The starting design is an antibody Fv that sits on a CBM20 domain-containing protein from Stentor coeruleus, with loops from both chains meeting the target. All structures and binding effects described here come from computation, not experiment.

Target sequence: MSKVDDIKPIKKSEPKKCRTKFLSELERLKKSPLYAKALEEVISIEKKKNAISSFEINFSVQFATLFGEKMAVVGGHEALGNWDPSRAVEMNWNDGNVWKCTVISESNMADIPYKYICIRGALVRWENGDNRIVDLKVGVRVGNKVKVTNEDVWKR

Starting design: VH: EVKLEESGAELVRPGASVTLSCAASGYTFPGLYMHWVKQPPVGGLEWIGTLDLSDGKTAYNQNFKGRATLTADKSSSTAYMELRSLTSEDSAVYYCTRLAWIRLPDGEQQLESYWGQGTSVTVSS VL: DIQMTQSPSSLSASLGGKVTITCQSSQDISELLGWYQHKPGKGPRLLIHYASESAPDIPSRFSGSGSGRDYSFSISNLEPEDTATYYCLQRNQKSATFGAGTKLELK

In silico complex, binder last:
Amino acid sequence: MSKVDDIKPIKKSEPKKCRTKFLSELERLKKSPLYAKALEEVISIEKKKNAISSFEINFSVQFATLFGEKMAVVGGHEALGNWDPSRAVEMNWNDGNVWKCTVISESNMADIPYKYICIRGALVRWENGDNRIVDLKVGVRVGNKVKVTNEDVWKR
Amino acid sequence: EVKLEESGAELVRPGASVTLSCAASGYTFPGLYMHWVKQPPVGGLEWIGTLDLSDGKTAYNQNFKGRATLTADKSSSTAYMELRSLTSEDSAVYYCTRLAWIRLPDGEQQLESYWGQGTSVTVSS
Amino acid sequence: DIQMTQSPSSLSASLGGKVTITCQSSQDISELLGWYQHKPGKGPRLLIHYASESAPDIPSRFSGSGSGRDYSFSISNLEPEDTATYYCLQRNQKSATFGAGTKLELK
């Protein structure tokens, strides 16, 4: 048998007085300023281990495009080019005229406004309508990462 | 003004290859796309393939896949089409063409087509 | 591959009249369709793109319509210079397909 296989019934042989003293000292320690500080540090460490540190936004937009037209996403965040079309995140075309890209950022992406653009060489066409908003509340947490999938249709 | 100038007429034998060129001038915008179109003496127009000059990606009509090769020289803005294993059915006028978006004075964007003058290829024994 | 069925193959019409040409695609092409005019000895000329939008400097008597798989092109107030072969062209991100063409002659 390896090493730690038996749990003995405690029937005896521990004086009741020793056990009571042990529990009393444990309660005193839990109330001490040192224990409170140590507990606070443990809680802080656990919060850091569980903190969200990465944001993954999977953008998807349906728009029928000609060869030579390219879709991109632009928005009010550094990872989305800060509304500059020349710094927009280019998307990839897929069957069904669905354009996709994935943006990963260590900066918070909550409530970031964005729009799709159609790049036509040196010309850019913006989709109509209001800005879209990244909504992390519909995302899925995977470890320290939040993943959001947006499935949009081009607003003409 | 955008111009597409194609190479001169070709007379070739069956089984040979030919390379046609299409030189683009009069513009500086990125994302140039060149299409190649066949006009046979009888029948309608047929798309051969497309080349994206910015990254070299191509797409081909299945009727020409394996026989046609589209390439480009970015420094001279010239596109090339090599057509191999020529037969008399390949005797035709071959066009290079592209579509370009332009901005009108009122700010609206419109699609404009540009075509070369055509290159005659004659395949005869 | 997407197939385009263009009809009719030829037309005769009178000056000042109106003609309509149709194209049907083998699948939904999302209005990614152009109409071209082709005269002998010249390269084709784009008239209509996105099924219904005019190219630059095209007279309003040229018009297009349609959606899904069914598309139409019309010329009104026919003029002698409208004698040509007309093609629909589907193109998307992967491919392009011409219709067989419609030869228009004015009487």

Numbering is sequential along each chain, not by an antibody scheme, and binder residues are marked heavy or light. Light CDR1 and CDR3 lie along the target loop from Ala64 to Glu69, with CDR3 also reaching target Trp93, Asp95 and Trp99. Heavy CDR1 and CDR2 meet target Phe67, while heavy CDR3 covers a strand bearing Arg120, Leu123 and Val124.

What happens with heavy Y33H, light S30Y and light Y50F together? The variant is predicted to be severely damaging. Heavy Tyr33 in CDR1 hydrogen-bonds to the target's Gly68 backbone, light Tyr50 in CDR2 bonds to target Glu69, and light Ser30 in CDR1 only grazes the surface. Both hydroxyls go while a bulky ring arrives at light 30. No reliable pose emerges, and the blame cannot be divided.

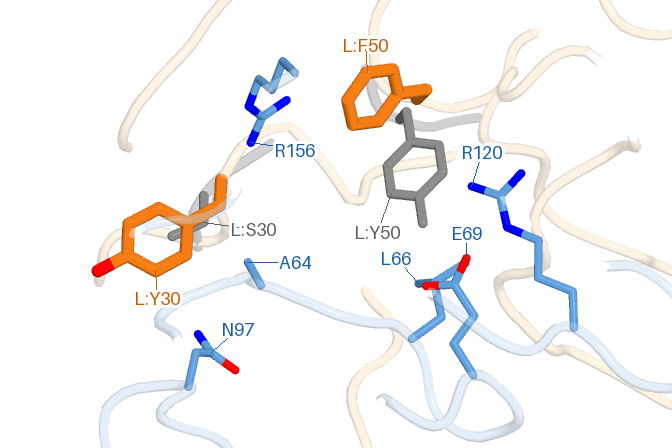
Light S30Y and Y50F on the earlier pose near target Ala64, Leu66 and Glu69, with old side chains gray, new ones orange and target residues blue. Throughout, dashed lines are the polar contacts of just the one model drawn; a bond that most other predictions lack is treated as absent in the text.

How do heavy Q109K, heavy L111P and light S30D fare? They are predicted to be damaging. Heavy Gln109 in CDR3 hydrogen-bonds to target Arg120 and the Val124 backbone, whereas lysine makes no stable contact, perhaps repelled by the arginine. Proline loses heavy Leu111's faint touch on target Leu66. Light Asp30 rests on target Ala64, but the pose shifts and heavy Trp101 and Arg103 lose their hold.

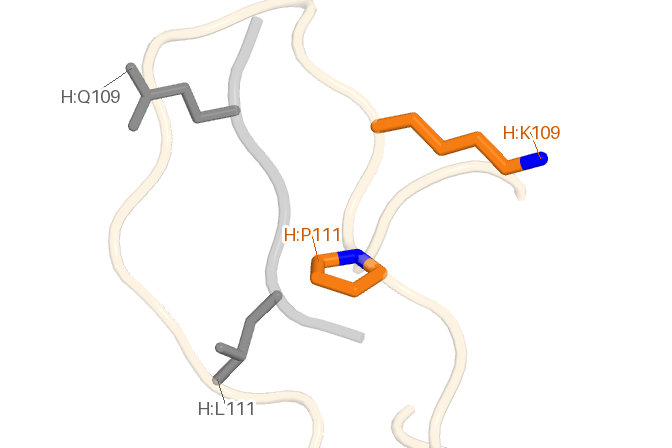
Heavy Q109K and L111P, with the old binder laid onto the new pose and no target residue near enough to draw.

What does light Q93R do alone? Severe damage is predicted. Light Gln93 in CDR3 lies against target Trp93 and Trp99, hydrogen-bonding to Thr65 and the backbone of Leu66 and Glu69. Its amide both donates and accepts hydrogen bonds, while the longer arginine only donates, which may explain why no convincing pose remains.

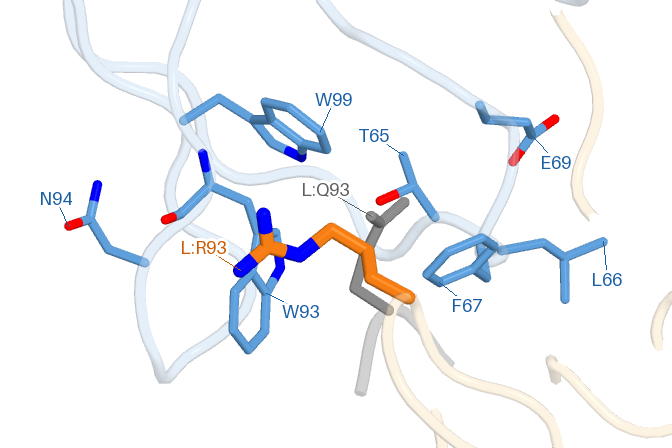
Light Q93R on the earlier pose among target Thr65, Glu69, Trp93 and Trp99.

And heavy W101D? This change is predicted to be highly damaging. Heavy Trp101 in CDR3 lays its broad ring against target Glu69 and Arg120. Aspartate offers little surface and brings negative charge near the glutamate, and the binder can no longer be placed reliably.

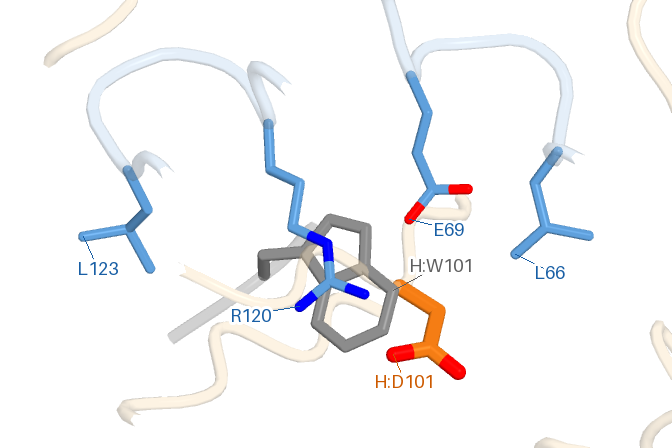
Heavy W101D on the earlier pose near target Glu69 and Arg120.

What comes of heavy F29L, heavy Q109H and light K94T? The combination is predicted to be very damaging, leaving no dependable pose. Heavy Phe29 in CDR1 has no lasting target contact. Histidine may not reproduce the hydrogen bonds of heavy Gln109, and threonine cannot form the salt bridge that light Lys94 in CDR3 makes with target Asp95. Any of the changes could contribute.

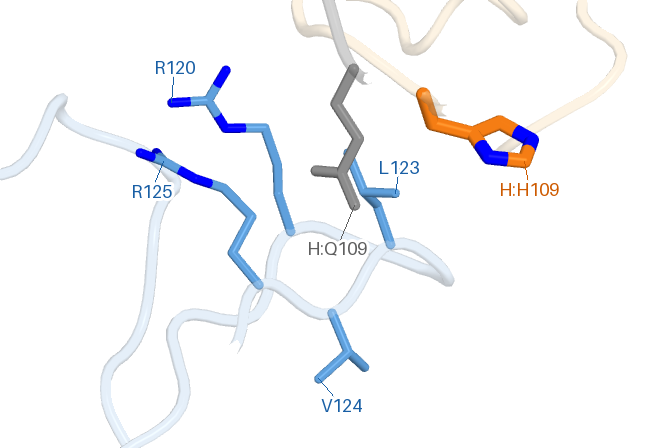
Heavy Q109H beside target Arg120, Leu123 and Val124.

How does light K94R compare? It is predicted to be severely damaging. Besides pairing with target Asp95, light Lys94 lies against target Trp93. Arginine keeps the charge, yet the pose becomes uncertain, suggesting that lysine's shape matters too.

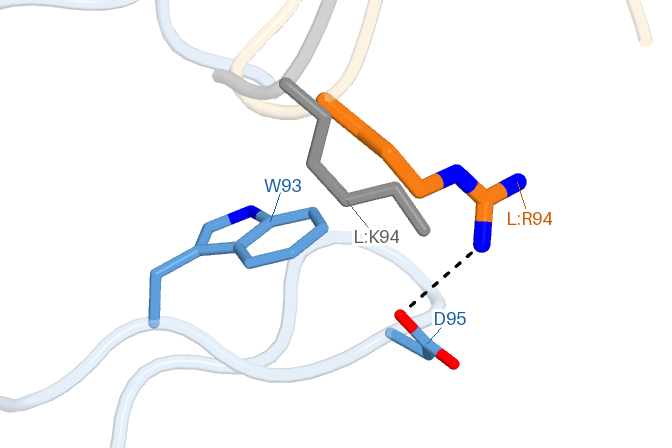
Light K94R beside target Trp93 and Asp95.

What about heavy W101L? The prediction is again one of severe damage, with no trustworthy pose. Leucine is hydrophobic and uncharged, so unwanted charge cannot be the whole story at this position. Both replacements lack the large, flat ring that covers target Glu69 and Arg120.

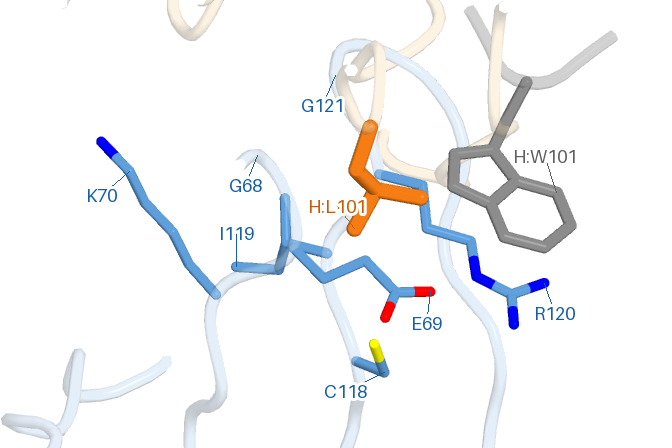
Heavy W101L on the earlier pose near target Glu69, Arg120 and Gly121.

What follows from heavy Y33H, heavy Q109S and light Q93Y? Together they are predicted to be highly damaging. Histidine shortens the ring beside target Phe67, serine probably cannot span target Arg120 and Val124, and tyrosine may crowd light Gln93's site by the target tryptophans. Without a credible pose, these remain possibilities.

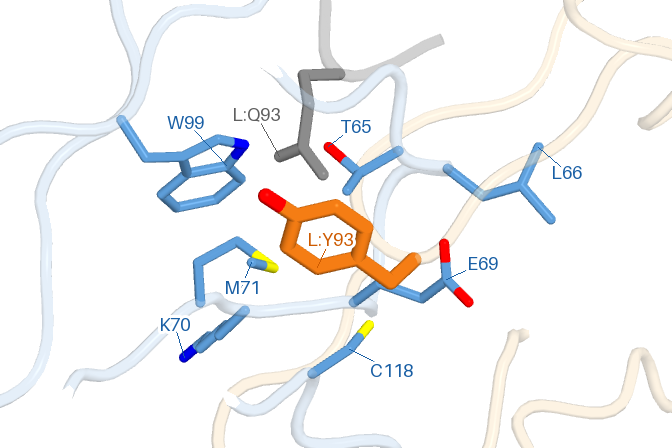
Light Q93Y on the earlier pose near target Thr65, Glu69 and Trp99.

How do heavy R103L, heavy E108S and light Q93R behave together? This variant is predicted to be damaging. In heavy CDR3, leucine keeps Arg103's contact with target Leu123, and position 108 stays off the target. Light Arg93 does find a pose here, reaching the target tryptophans and Glu69 backbone, but loses the bonds to Thr65 and Leu66. Light Asn92 also loses its backbone bond to target Phe67, so arginine seems to fit this loop poorly.

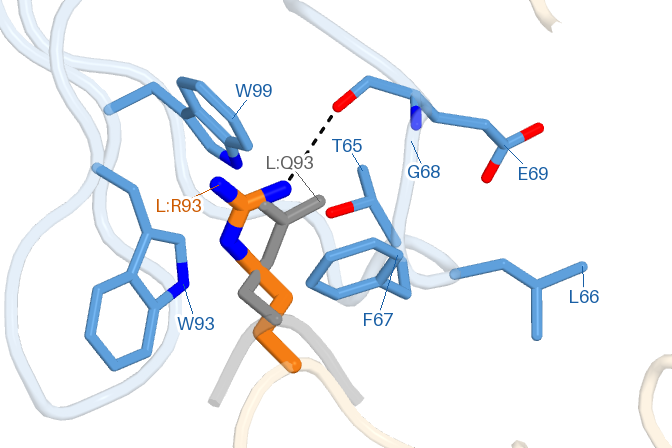
Light Q93R among target Thr65, Leu66, Glu69, Trp93 and Trp99.

What is the effect of heavy R103I? It is predicted to be tolerated, with no real gain. Isoleucine only brushes target Leu123, where arginine rested, while heavy Trp101 gains a hydrogen bond to target Glu69. The positive charge appears dispensable, but the change is not kept.

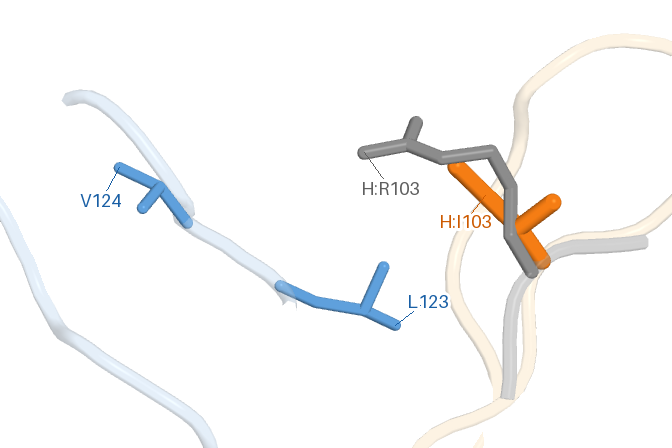
Heavy R103I beside target Leu123 and Val124.

Where does light Y50L lead? The predicted effect is neutral. Leucine gives up the tyrosine's contact with target Leu66 and hydrogen bond to Glu69. Heavy Trp101 now bonds to that glutamate and heavy Asp55 pairs with target Lys70, perhaps compensating. The starting design remains the best so far.

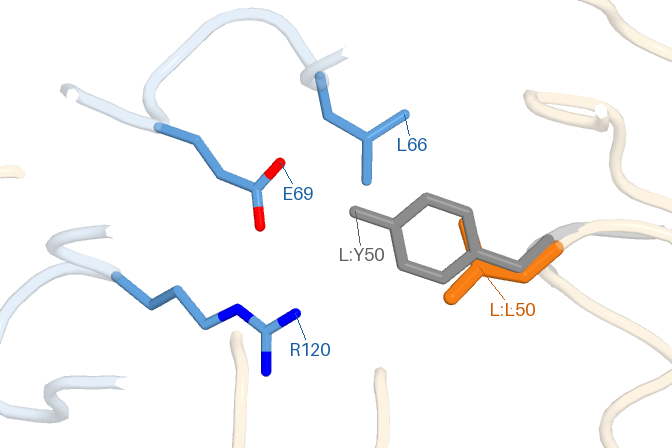
Light Y50L near target Leu66, Glu69 and Arg120.

What does light R91Q bring? This change is predicted to be advantageous, and the variant becomes the best design so far. Both side chains at this CDR3 position rest on target Leu66, so the contacts do not explain the gain. A shorter, neutral residue may be easier to bury beside a hydrophobic one.

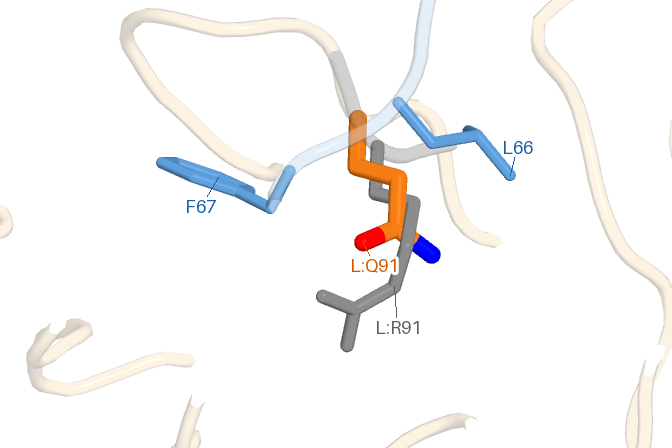
Light R91Q beside target Leu66 and Phe67.

With light Gln91 in place, what do heavy R103L, heavy E112K and light S54L add? They are predicted to be tolerated, without benefit, and are not kept. Heavy Leu103 preserves the contact with target Leu123. Heavy 112 in CDR3 and light 54 in CDR2 have no persistent target contact before or after.

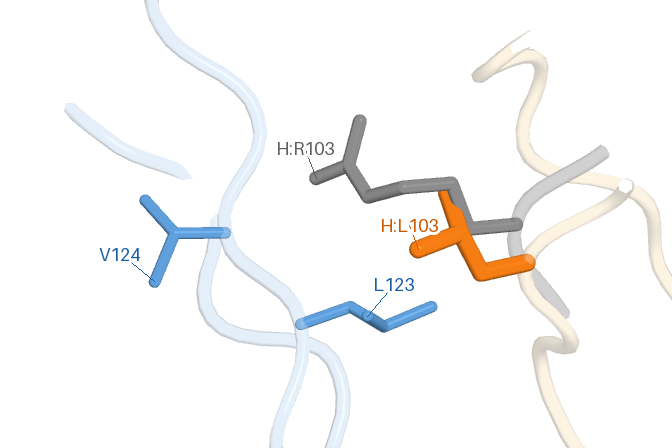
Heavy R103L beside target Leu123 and Val124.

How do heavy Y33L, heavy T50Y and light N92Y turn out? Severe damage is predicted relative to the best design so far. All these positions meet target Phe67: heavy Tyr33 and Thr50 lie against it, and light Asn92 bonds to it backbone to backbone. The new tyrosines may overcrowd the site, but no reliable pose is available to show this.

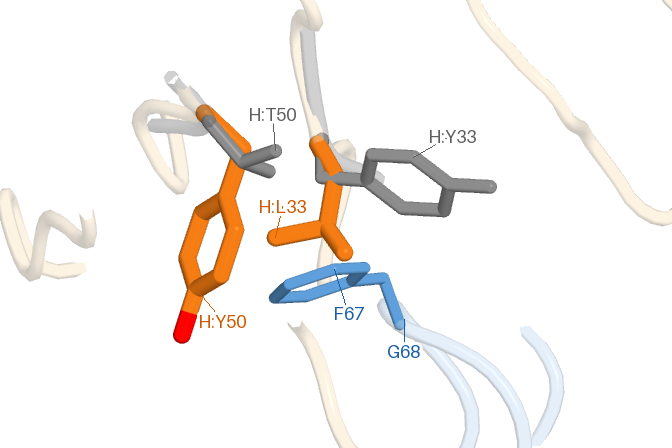
Heavy Y33L and T50Y on the earlier pose beside target Phe67 and Gly68.

What about light Q93D? It is predicted to be highly damaging, and the pose is no longer dependable. Aspartate is shorter than glutamine, is charged and cannot donate hydrogen bonds. It probably cannot maintain the links to target Thr65 and the Leu66 and Glu69 backbone.

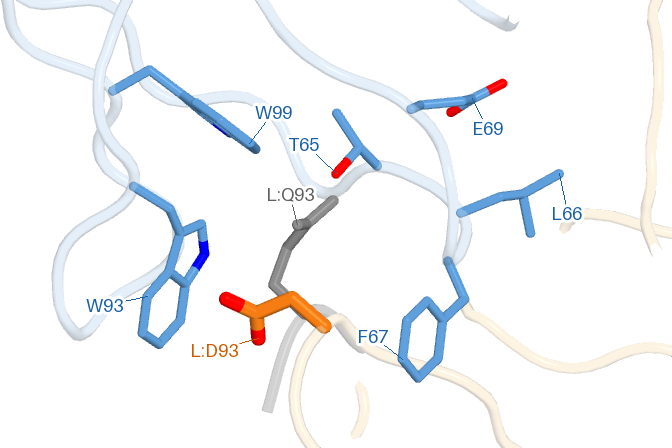
Light Q93D among target Thr65, Leu66, Glu69, Trp93 and Trp99.

What does light S30A do? It is predicted to be neutral and is not carried forward. Alanine skims target Ala64 and Asn97 just as serine does, suggesting that the hydroxyl contributes little at this edge.

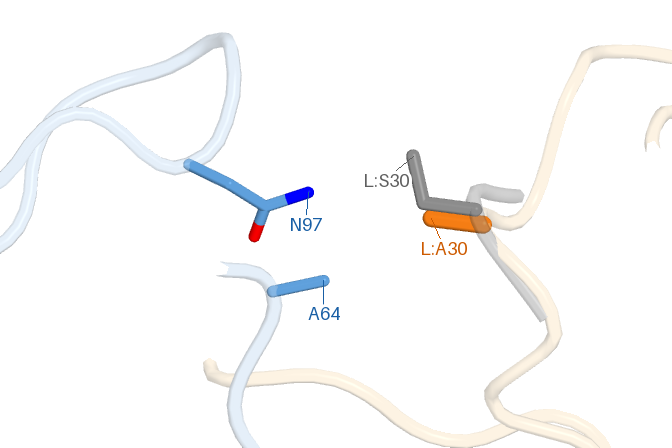
Light S30A near target Ala64 and Asn97.

What results from heavy Y33T, heavy M34S and light S54L? The set is predicted to be advantageous and is kept. Heavy Thr33 still meets target Phe67 but leaves Gly68, while neighboring heavy Leu32 now settles against target Gly68, Glu69 and Arg120. Light Gln91 loses its contact with target Leu66. Heavy 34 and light 54 stay off the target. Smaller side chains may let heavy CDR1 sit closer, though no single change can be credited.

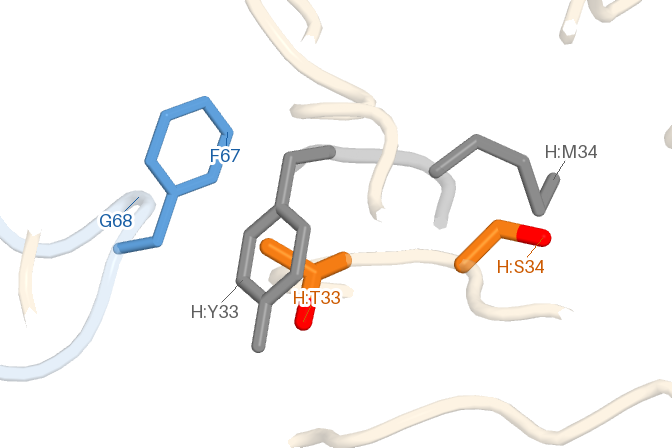
Heavy Y33T and M34S near target Phe67 and Gly68.

This variant is the best overall, carrying heavy Y33T and M34S with light S54L and R91Q. It is predicted to bind far better than the start, with a confidently modelled interface.

Final design: VH: EVKLEESGAELVRPGASVTLSCAASGYTFPGLTSHWVKQPPVGGLEWIGTLDLSDGKTAYNQNFKGRATLTADKSSSTAYMELRSLTSEDSAVYYCTRLAWIRLPDGEQQLESYWGQGTSVTVSS VL: DIQMTQSPSSLSASLGGKVTITCQSSQDISELLGWYQHKPGKGPRLLIHYASELAPDIPSRFSGSGSGRDYSFSISNLEPEDTATYYCLQQNQKSATFGAGTKLELK

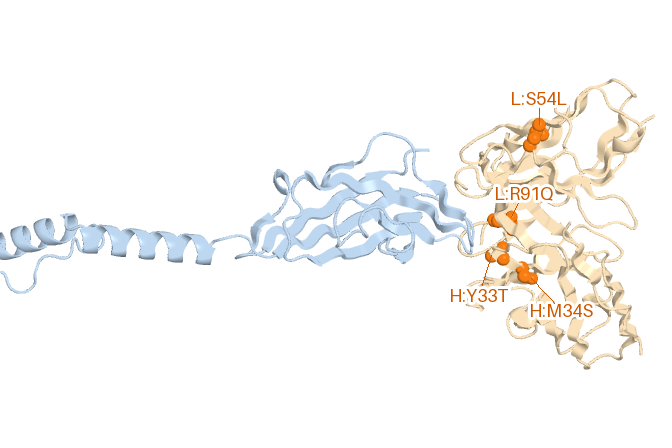
The final complex, with the target pale blue, the binder pale orange and side chains that differ from the start as orange spheres.

For this target, the predictions favor glutamine at light 93 to bond with the Thr65 to Glu69 loop, lysine at light 94 beside target Trp93 and Asp95, and tryptophan at heavy 101 across target Glu69 and Arg120. Every replacement tried at these positions is predicted to be damaging, even lysine to arginine. Heavy Gln109 also looks worth keeping for its bonds to target Arg120 and Val124, although it is only changed in combinations.

Around target Phe67, the predictions favor compact threonines at heavy 33 and 50 and the backbone bond from light Asn92. Neutral glutamine is preferred to arginine at light 91. In the final model, leucines at light 32 and heavy 111 cover target Leu66, heavy Leu32 adds hydrophobic contact nearby, and heavy Asp52, Ser54 and Asp55 supply acidic and polar partners for target Lys70. Heavy 103, light 30 and light 50 allow some variation. The predictions argue against shrinking the heavy 101 ring, putting charge or bulk at light 93 and, less certainly, crowding target Phe67 with aromatic side chains.